Target, a PilZ domain-containing protein from Skermanella: MPTETRQLVFTDDEVTAALAAHNRMSQSRLFVGRIVSCRVRPGDDPAVDLTLRHETTGGTYQLAFGADVVGPALIRYCLEINIPLPRRGRKGFLTVQGRIAMTVTLEPHADPVC

Starting binder, a 124-residue nanobody (VHH): QVQLVESGGGLVQAGGSLTLSCVASGRTFSTYSMGWFRQAPGKEREFVAAIHRKYSATNYADSVKGRFTISRDDAKNTVYLQMNSLKPEETAVYYCAASRIRHVPTLEEDFDYWGQGTQVTVSS

Here is the predicted structure of the unmutated complex.
């Protein structure tokens, strides 16, 4: 049976929106302040550097977030904008041309869901 | 409540490396975000680095990015600061700190518990 793989490539603005929404909607706030910029790190594991501005001091600071933050944020983003994700697909992340991409792979041996 | 004990300080030549350790006493180390601060003679205490209690989220001062690495080992109740390419101006007392807040700590006031410090001296 053939293997099916989908690849969803996110813009930096979409990653920014996903992280901002995840930080607010999760009730588990990871950062404070306004996102000024988002830069995707090159490499095999998806990671991002956020530049943030403190609302009260006006100063800026940077936080680095790894895949354990970025991954769930992007999955939630897909759900929020109604991008269908299969229930039984394996989800992975990688970098494509400087952008974060999510892969969804359907195993050929997985039970079909009607 | 947690008690923090720093170690690994000492004398090192410029360009050298040093690893600081901070051991936390208490049952709930995994509930604290951890950070490092330093205070040079005649200067205010300044932020060096912080690491989130659970997630892969870190914060570094601009002056140490790329040279210093904060890490934690929850099994050993220990946070580490790996310092590479040390400069004479990094001579200071280095303090370990712990925070109960939910987000990544970014300000000195975000930290609730402090160690007594360990001296790092970088000779020119």
């Amino acid at each position: 049976m053939p293997t099916e793989t989908r690849q969803l490539v996110f813009t930096d603005d979409e990653v920014t929106a996903a992280l901002a929404a995840h930080n607010r909607m999760s009730q588990s706030r990871l950062f404070v302040g306004r996102i000024v910029s988002c830069r995707v790190r090159p490499g095999d594991d998806p990671a991002v550097d956020l530049t943030l501005r403190h609302e009260t001091t006006g100063g800026t600071y940077q936080l680095a977030f790894g895949a354990d933050v970025v991954g769930p944020a992007l999955i939630r983003y897909c759900l929020e904008i109604n991008i269908p994700l299969p229930r039984r697909g394996r989800k992975g992340f990688l970098t494509v041309q400087g952008r974060i991409a999510m892969t969804v792979t359907l195993e050929p041996h997985a039970d079909p869901v009607c | 409540q947690v008690q923090l004990v720093e170690s690994g300080g000492g004398l090192v030549q410029a360009g050298g490396s040093l690893t600081l350790s901070c051991v936390a006493s208490g049952r709930t180390f995994s509930t604290y975000s951890m950070g490092w601060f330093r205070q040079a003679p005649g200067k205010e205490r300044e932020f060096v680095a912080a690491i989130h209690r659970k997630y892969s989220a870190t914060n570094y001062a601009d002056s140490v990015k790329g040279r210093f690495t904060i890490s934690r080992d929850d099994a050993k109740n220990t946070v580490y600061l790996q310092m590479n390419s040390l400069k004479p101006e990094e001579t200071a007392v280095y303090y370990c700190a712990a925070s109960r807040i939910r987000h990544v700590p970014t300000l000195e006031e975000d930290f609730d518990y402090w160690g007594q410090g360990t001296q790092v001296t970088v000779s020119s």

The site comprises the target's strand residues D49, H54 and Y61 to F65, loop residues R29 to V32, T57 and G66, and helical residues S26, Q27, D68 and V69. The nanobody meets it with CDR2, CDR3 and framework residue K65. Numbering runs sequentially along each chain, without an antibody scheme.

All structures and binding effects here are predicted by computer, not measured in a laboratory. Each candidate is built on and compared with the incumbent, the best design so far.

## Candidate 1

What does S56L do in CDR2?

Prediction: It binds far worse. The binder's S56 hydrogen-bonds through its backbone to the target's G66 and D68, and its hydroxyl also bonds to D68. With leucine, no reliable binding pose emerges. A greasy side chain is probably a poor replacement for a hydroxyl beside a carboxylate.

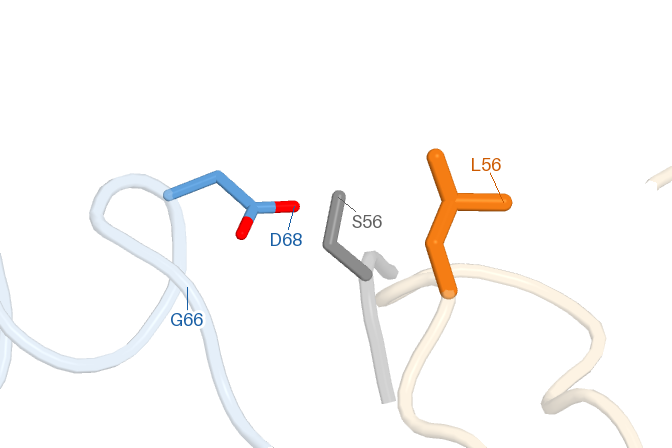
S56L near the target's G66 and D68, with the old side chain gray, the new one orange and target residues blue. Dashes in these pictures mark polar contacts in a single prediction; a bond that most other predictions lack is treated as absent in the text.

## Candidate 2

How does T106I fare in CDR3?

Prediction: Predicted affinity increases, and this becomes the incumbent. Threonine hydrogen-bonds to the target's H54 and lies against Y61; isoleucine gives up the bond and rests on both rings. Nonpolar contact with these aromatics appears to be worth more than the hydroxyl.

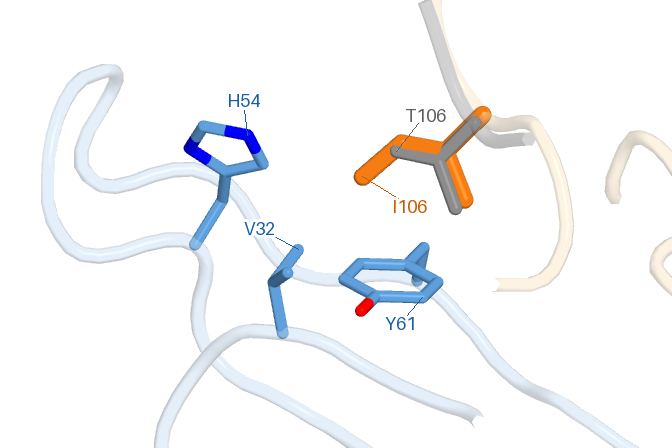
T106I with the target's V32, H54 and Y61.

## Candidate 3

What follows from R102G in CDR3?

Prediction: It underperforms in silico. In the incumbent, arginine only grazes the target's S26 and R29, and glycine similarly brushes S28 and R29. Such faint contacts do not explain the loss, though glycine may make the loop too flexible.

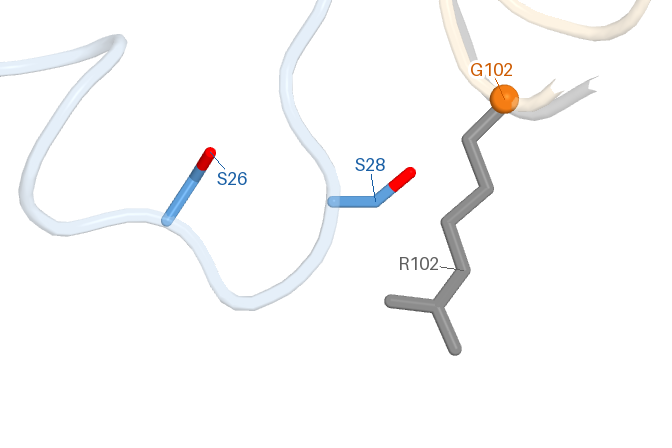
R102G with the target's S26 and S28.

## Candidate 4

What is the effect of S56F?

Prediction: The substitution is computed to be unfavorable. Serine's bonds to the target's G66 and D68 disappear, and phenylalanine finds no lasting contact. The binder's K65 also stops packing against the target's Q62. The missing hydroxyl again seems relevant, but the contacts do not say why the larger ring costs less than leucine.

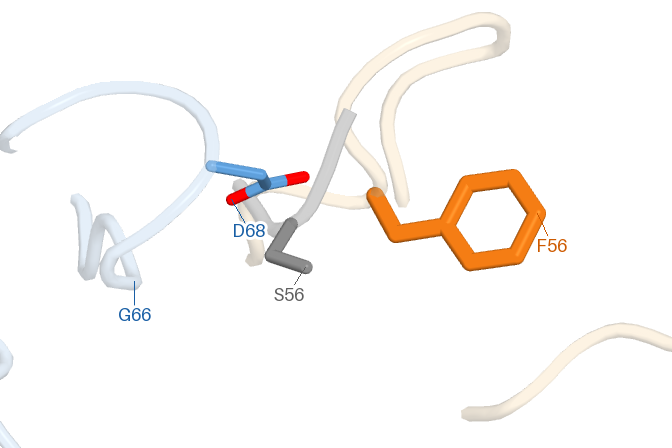
S56F beside the target's G66 and D68.

## Candidate 5

How does the binder respond to H52S in CDR2?

Prediction: The substitution is predicted to be severely damaging. Histidine rests against the target's L30, whereas the serine variant has no dependable pose. Serine may be too short to cover that leucine.

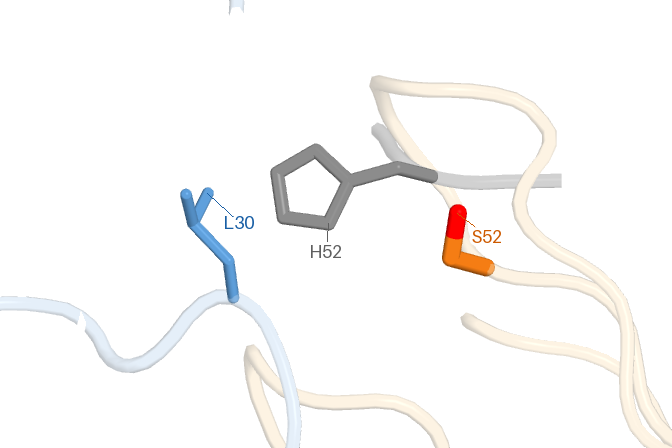
H52S next to the target's L30.

## Candidate 6

What does N59D do in CDR2?

Prediction: Predicted affinity decreases sharply. Asparagine lies against the target's L63, and with aspartate the complex cannot be modelled with confidence. The two side chains are nearly the same shape, so the likely problem is a negative charge beside a hydrophobic residue, or the loss of the amide's hydrogen-bond donor.

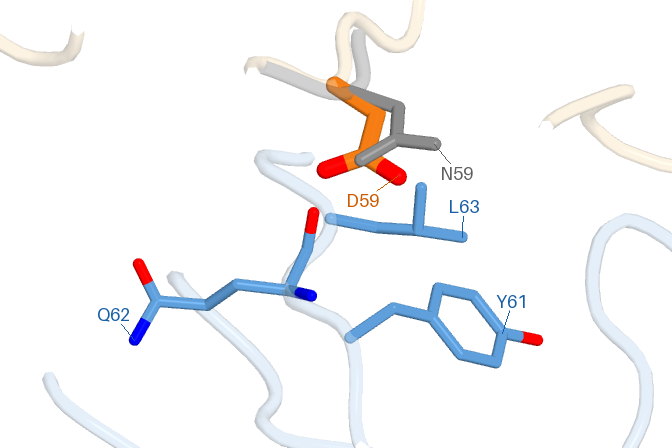
N59D, overlaid on the earlier design's pose, with the target's Y61, Q62 and L63.

## Candidate 7

How do R102I/V104T fare together in CDR3?

Prediction: The pair is predicted to bind far worse. The binder's R102 has only glancing contact with the target's S26 and R29, while V104 makes a backbone hydrogen bond with L30 and packs against L63. The variant has no convincing pose. Threonine would bring a hydroxyl into a nonpolar contact, but either substitution could be responsible.

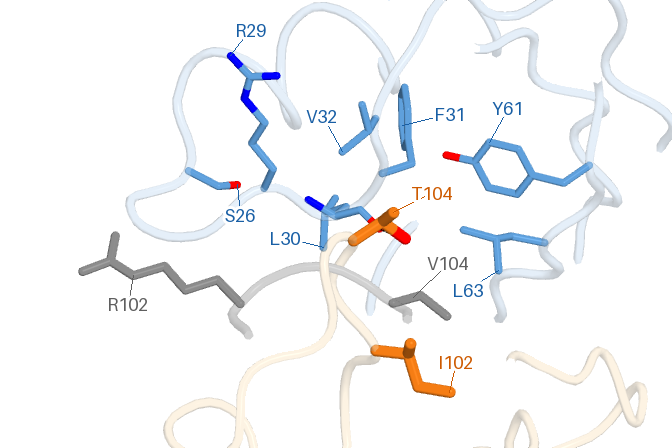
R102I/V104T amid the target's S26, R29 to V32, Y61 and L63.

## Candidate 8

What happens with N59S?

Prediction: It outperforms the incumbent in silico and takes its place, carrying T106I along. Asparagine's packing against the target's L63 gives way to a hydrogen bond from serine to the backbone of Q62. A short, neutral hydroxyl seems well suited to reaching the edge of this strand.

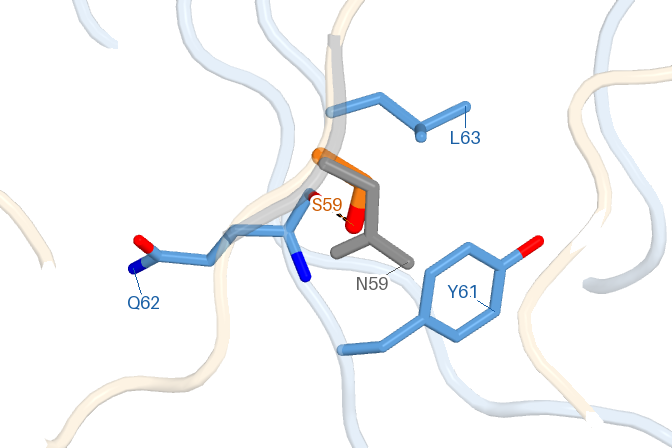
N59S alongside the target's Y61, Q62 and L63.

## Candidate 9

What is the effect of H52F?

Prediction: The substitution is computed to be strongly unfavorable. Phenylalanine sits against the target's L30 just as histidine does, so the contacts leave the loss unexplained. Together with H52S, this suggests that histidine's particular size or polarity matters, beyond simply touching the leucine.

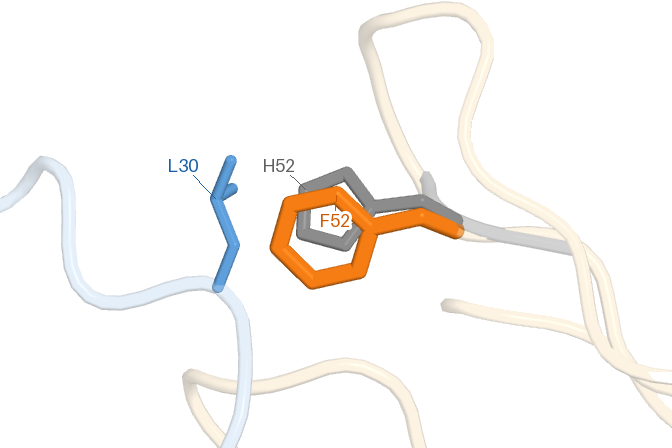
H52F with the target's L30.

## Candidate 10

How does S59E/R102N compare?

Prediction: It is predicted to bind much worse, and no trustworthy pose emerges. The binder's S59 bonds to the target's Q62 backbone, while in this incumbent R102 bonds to the backbone of S26 and Q27 and leans on Q27. Glutamate cannot donate serine's hydrogen bond, and asparagine lacks arginine's reach. The result echoes N59D, but the two effects cannot be separated.

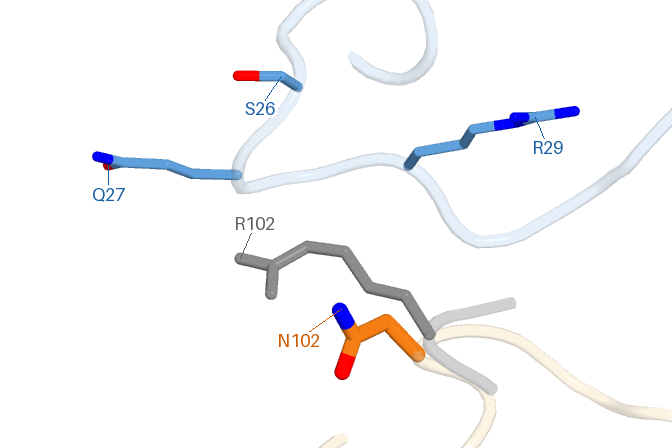
R102N, overlaid on the earlier design's pose, with the target's S26, Q27 and R29.

## Candidate 11

What does H52R/I106L do?

Prediction: The combination is predicted to be highly damaging. The binder's H52 touches the target's L30, and I106 covers H54 and Y61; with both replaced, the pose becomes uncertain. Earlier results at position 52 cast suspicion on arginine, although leucine's different branching may also spoil the fit against the rings.

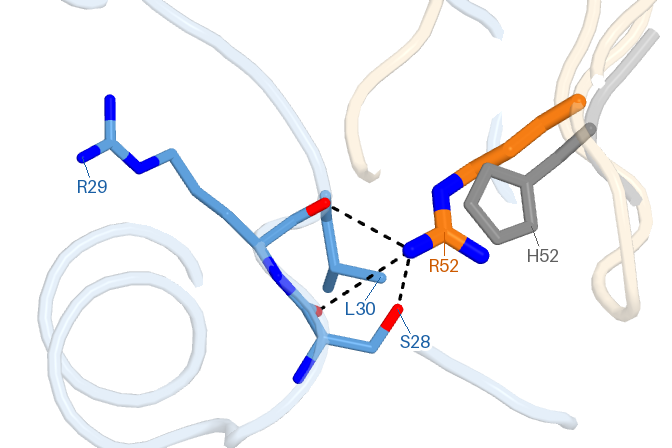
H52R near the target's S28, R29 and L30.

## Candidate 12

How does Y55R/T58N fare in CDR2?

Prediction: The pair is predicted to be tolerated, with about the same outcome as the incumbent, which stays. Arginine lies against the target's L30 and V69 as tyrosine does, presumably using its hydrocarbon stem. Asparagine keeps threonine's backbone hydrogen bond with the target's A64, a bond that needs no particular side chain. The binder's S56 also gains packing against G66.

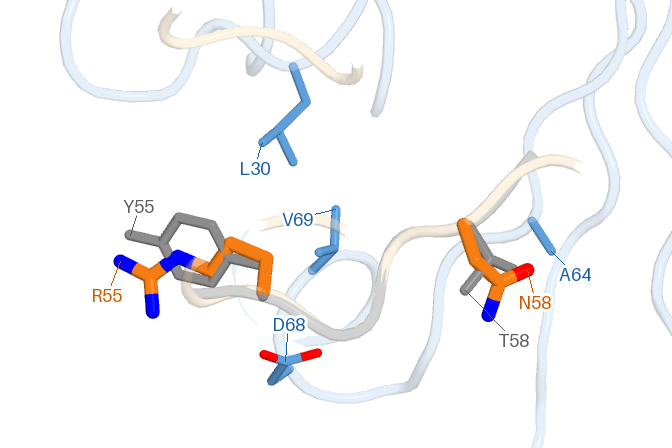
Y55R/T58N with the target's L30, A64, D68 and V69.

## Candidate 13

What follows from S59N/L107M?

Prediction: Predicted affinity decreases. Restoring asparagine trades the bond to the target's Q62 backbone for the earlier packing on L63. In CDR3, leucine touches the target's H54 and T57, but methionine touches only H54. Undoing N59S could account for the decline, so methionine's own effect is unclear.

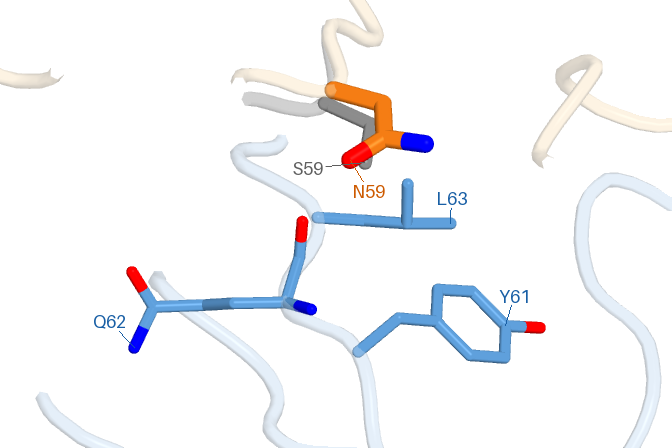
S59N beside the target's Y61, Q62 and L63.

## Candidate 14

What happens with S56N/L107F?

Prediction: It underperforms by a wide margin in silico. Asparagine keeps the backbone bonds to the target's G66 and D68 and packs against G66, but serine's side-chain bond to D68 is gone. Phenylalanine keeps leucine's contact with the target's H54 while losing T57, and the binder's I106 loses its contact with H54. Either region could be the source of the decline.

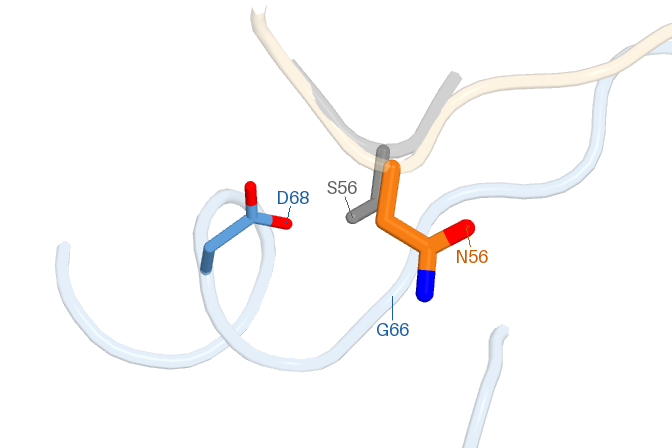
S56N with the target's G66 and D68.

## Candidate 15

How does Y55K/H103V compare?

Prediction: The pair is predicted to bind better and becomes the incumbent, retaining N59S and T106I. Lysine preserves tyrosine's packing against the target's L30 and V69. In CDR3, valine keeps histidine's contacts with the target's L30, F31 and V32 and also packs against R29. A compact hydrophobe may suit this largely nonpolar loop, and lysine's charge may complement the nearby D68, though no bond to it appears. Neither substitution is tested alone, so the credit belongs to the pair.

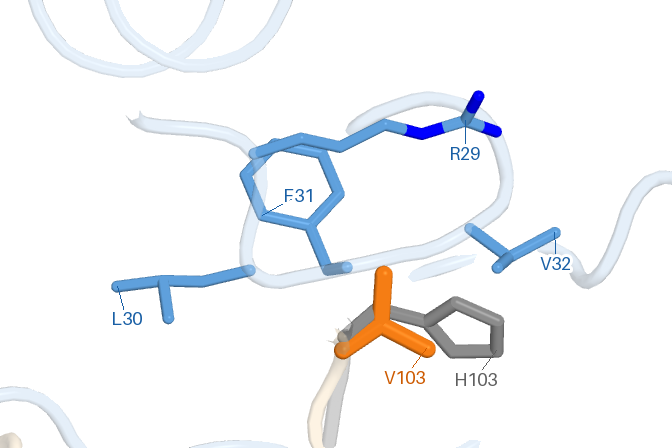
H103V against the target's R29, L30, F31 and V32.

## Candidate 16

What is the effect of T58L?

Prediction: The substitution is computed to be roughly neutral and is not carried forward. Leucine maintains threonine's backbone hydrogen bond with the target's A64. As with asparagine earlier, the main chain appears to do the work, leaving the side chain free to vary.

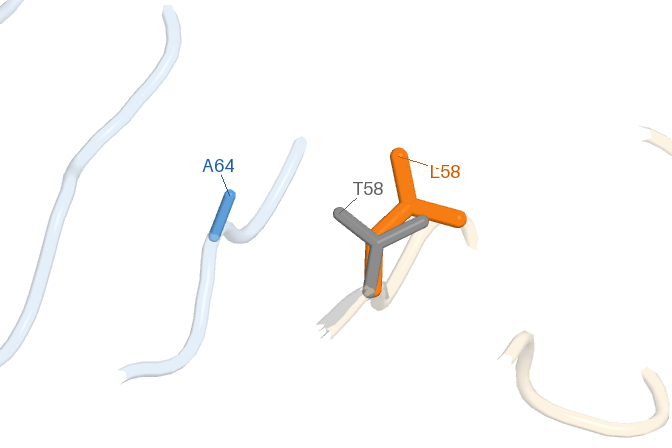
T58L next to the target's A64.

## Candidate 17

What does S56T/I106R do?

Prediction: Predicted affinity decreases steeply, with no reliable pose. The binder's S56 bonds to the target's G66 and D68, and I106 packs against H54 and Y61. Threonine retains a hydroxyl but adds a methyl group that may crowd the site, while arginine brings charge to a nonpolar contact. The loss cannot be assigned to one or the other.

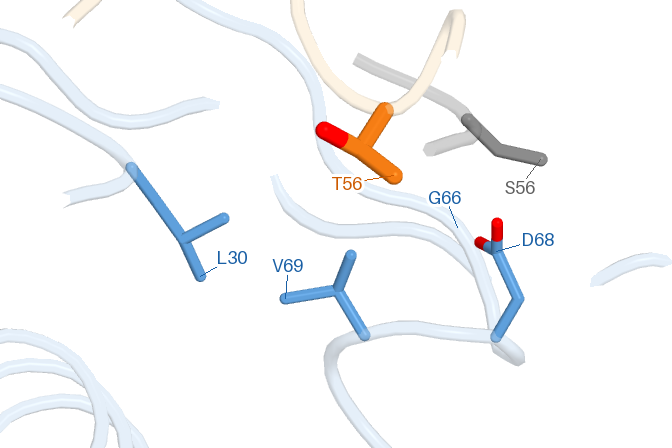
S56T with the target's L30, G66, D68 and V69.

## Candidate 18

How does H52S fare on the present incumbent?

Prediction: It is again predicted to bind far worse. Histidine still rests on the target's L30, and the serine variant again lacks a dependable pose. The N59S and Y55K/H103V substitutions acquired since the earlier test apparently do not make histidine dispensable.

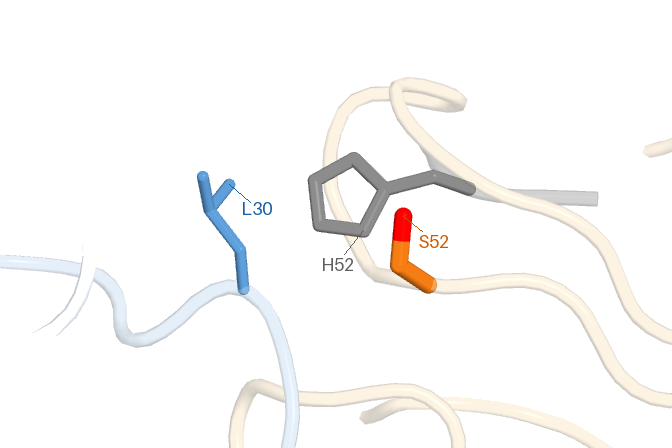
H52S beside the target's L30.

## Candidate 19

What happens with S56A/A57R in CDR2?

Prediction: The pair is computed to be very unfavorable, and its pose is uncertain. The binder's S56 bonds to the target's G66 and D68, while A57 sits against F65. Alanine at 56 removes the hydroxyl, and arginine at 57 puts a long, charged side chain where a methyl group meets an aromatic ring. Either or both could explain the result.

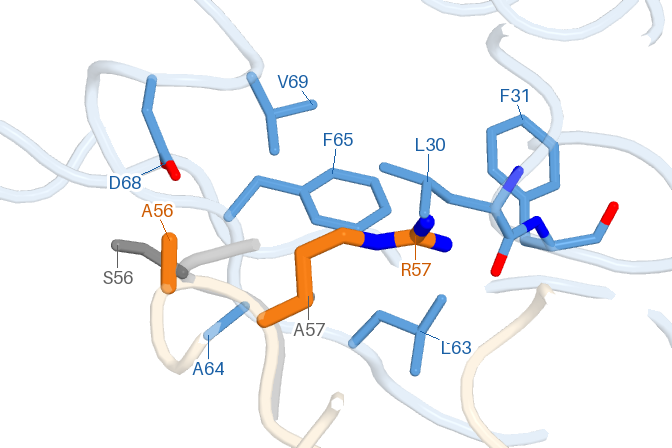
S56A/A57R, overlaid on the earlier design's pose, with the target's L30, F31, L63 to F65, D68 and V69.

## What the predictions favor

The best design overall is candidate 15, which carries Y55K/N59S/H103V/T106I. It is predicted to bind far better than the starting nanobody, and its interface is modelled with confidence.

Final sequence: QVQLVESGGGLVQAGGSLTLSCVASGRTFSTYSMGWFRQAPGKEREFVAAIHRKKSATSYADSVKGRFTISRDDAKNTVYLQMNSLKPEETAVYYCAASRIRVVPILEEDFDYWGQGTQVTVSS

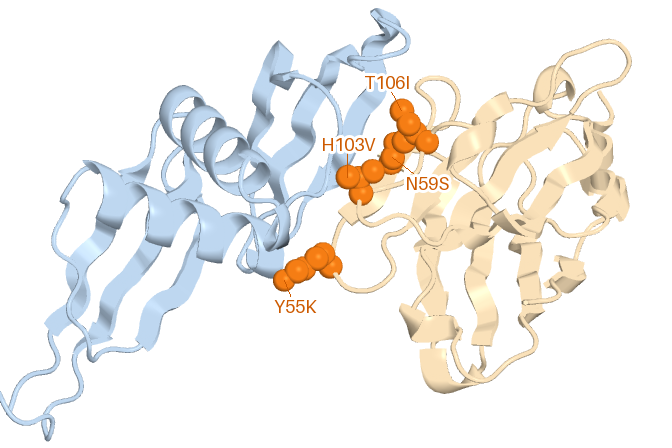
The final complex, with the target pale blue, the binder pale orange and side chains that differ from the start as orange spheres.

In CDR2, the predictions favor small hydroxyl side chains where the target offers polar partners: S56 for D68, and S59 for the backbone of Q62. They also favor keeping H52 against the target's L30. Every variant that replaces H52 or S56 is predicted to bind worse, as is each with an acidic residue at 59, though several of these carry a second substitution.

In CDR3, they favor branched hydrophobic side chains: I106 on the target's H54 and Y61, V103 along R29 to V32, V104 on L63, and L107 by T57. Of these, only I106 is shown to help on its own. The binder's A57 against F65 and framework K65 bonded to Q62 complete the interface, and neither is varied alone. R102 makes no steady contact in the final model, yet every variant replacing it fares worse, so it is safer kept.

The most freedom lies at binder position 58, which binds the target's A64 through its backbone, and at 55, where tyrosine, arginine and lysine all pack against L30 and V69. The predictions argue against bulky hydrophobes at 56, serine or phenylalanine at 52, negative charge at 59 and glycine at 102.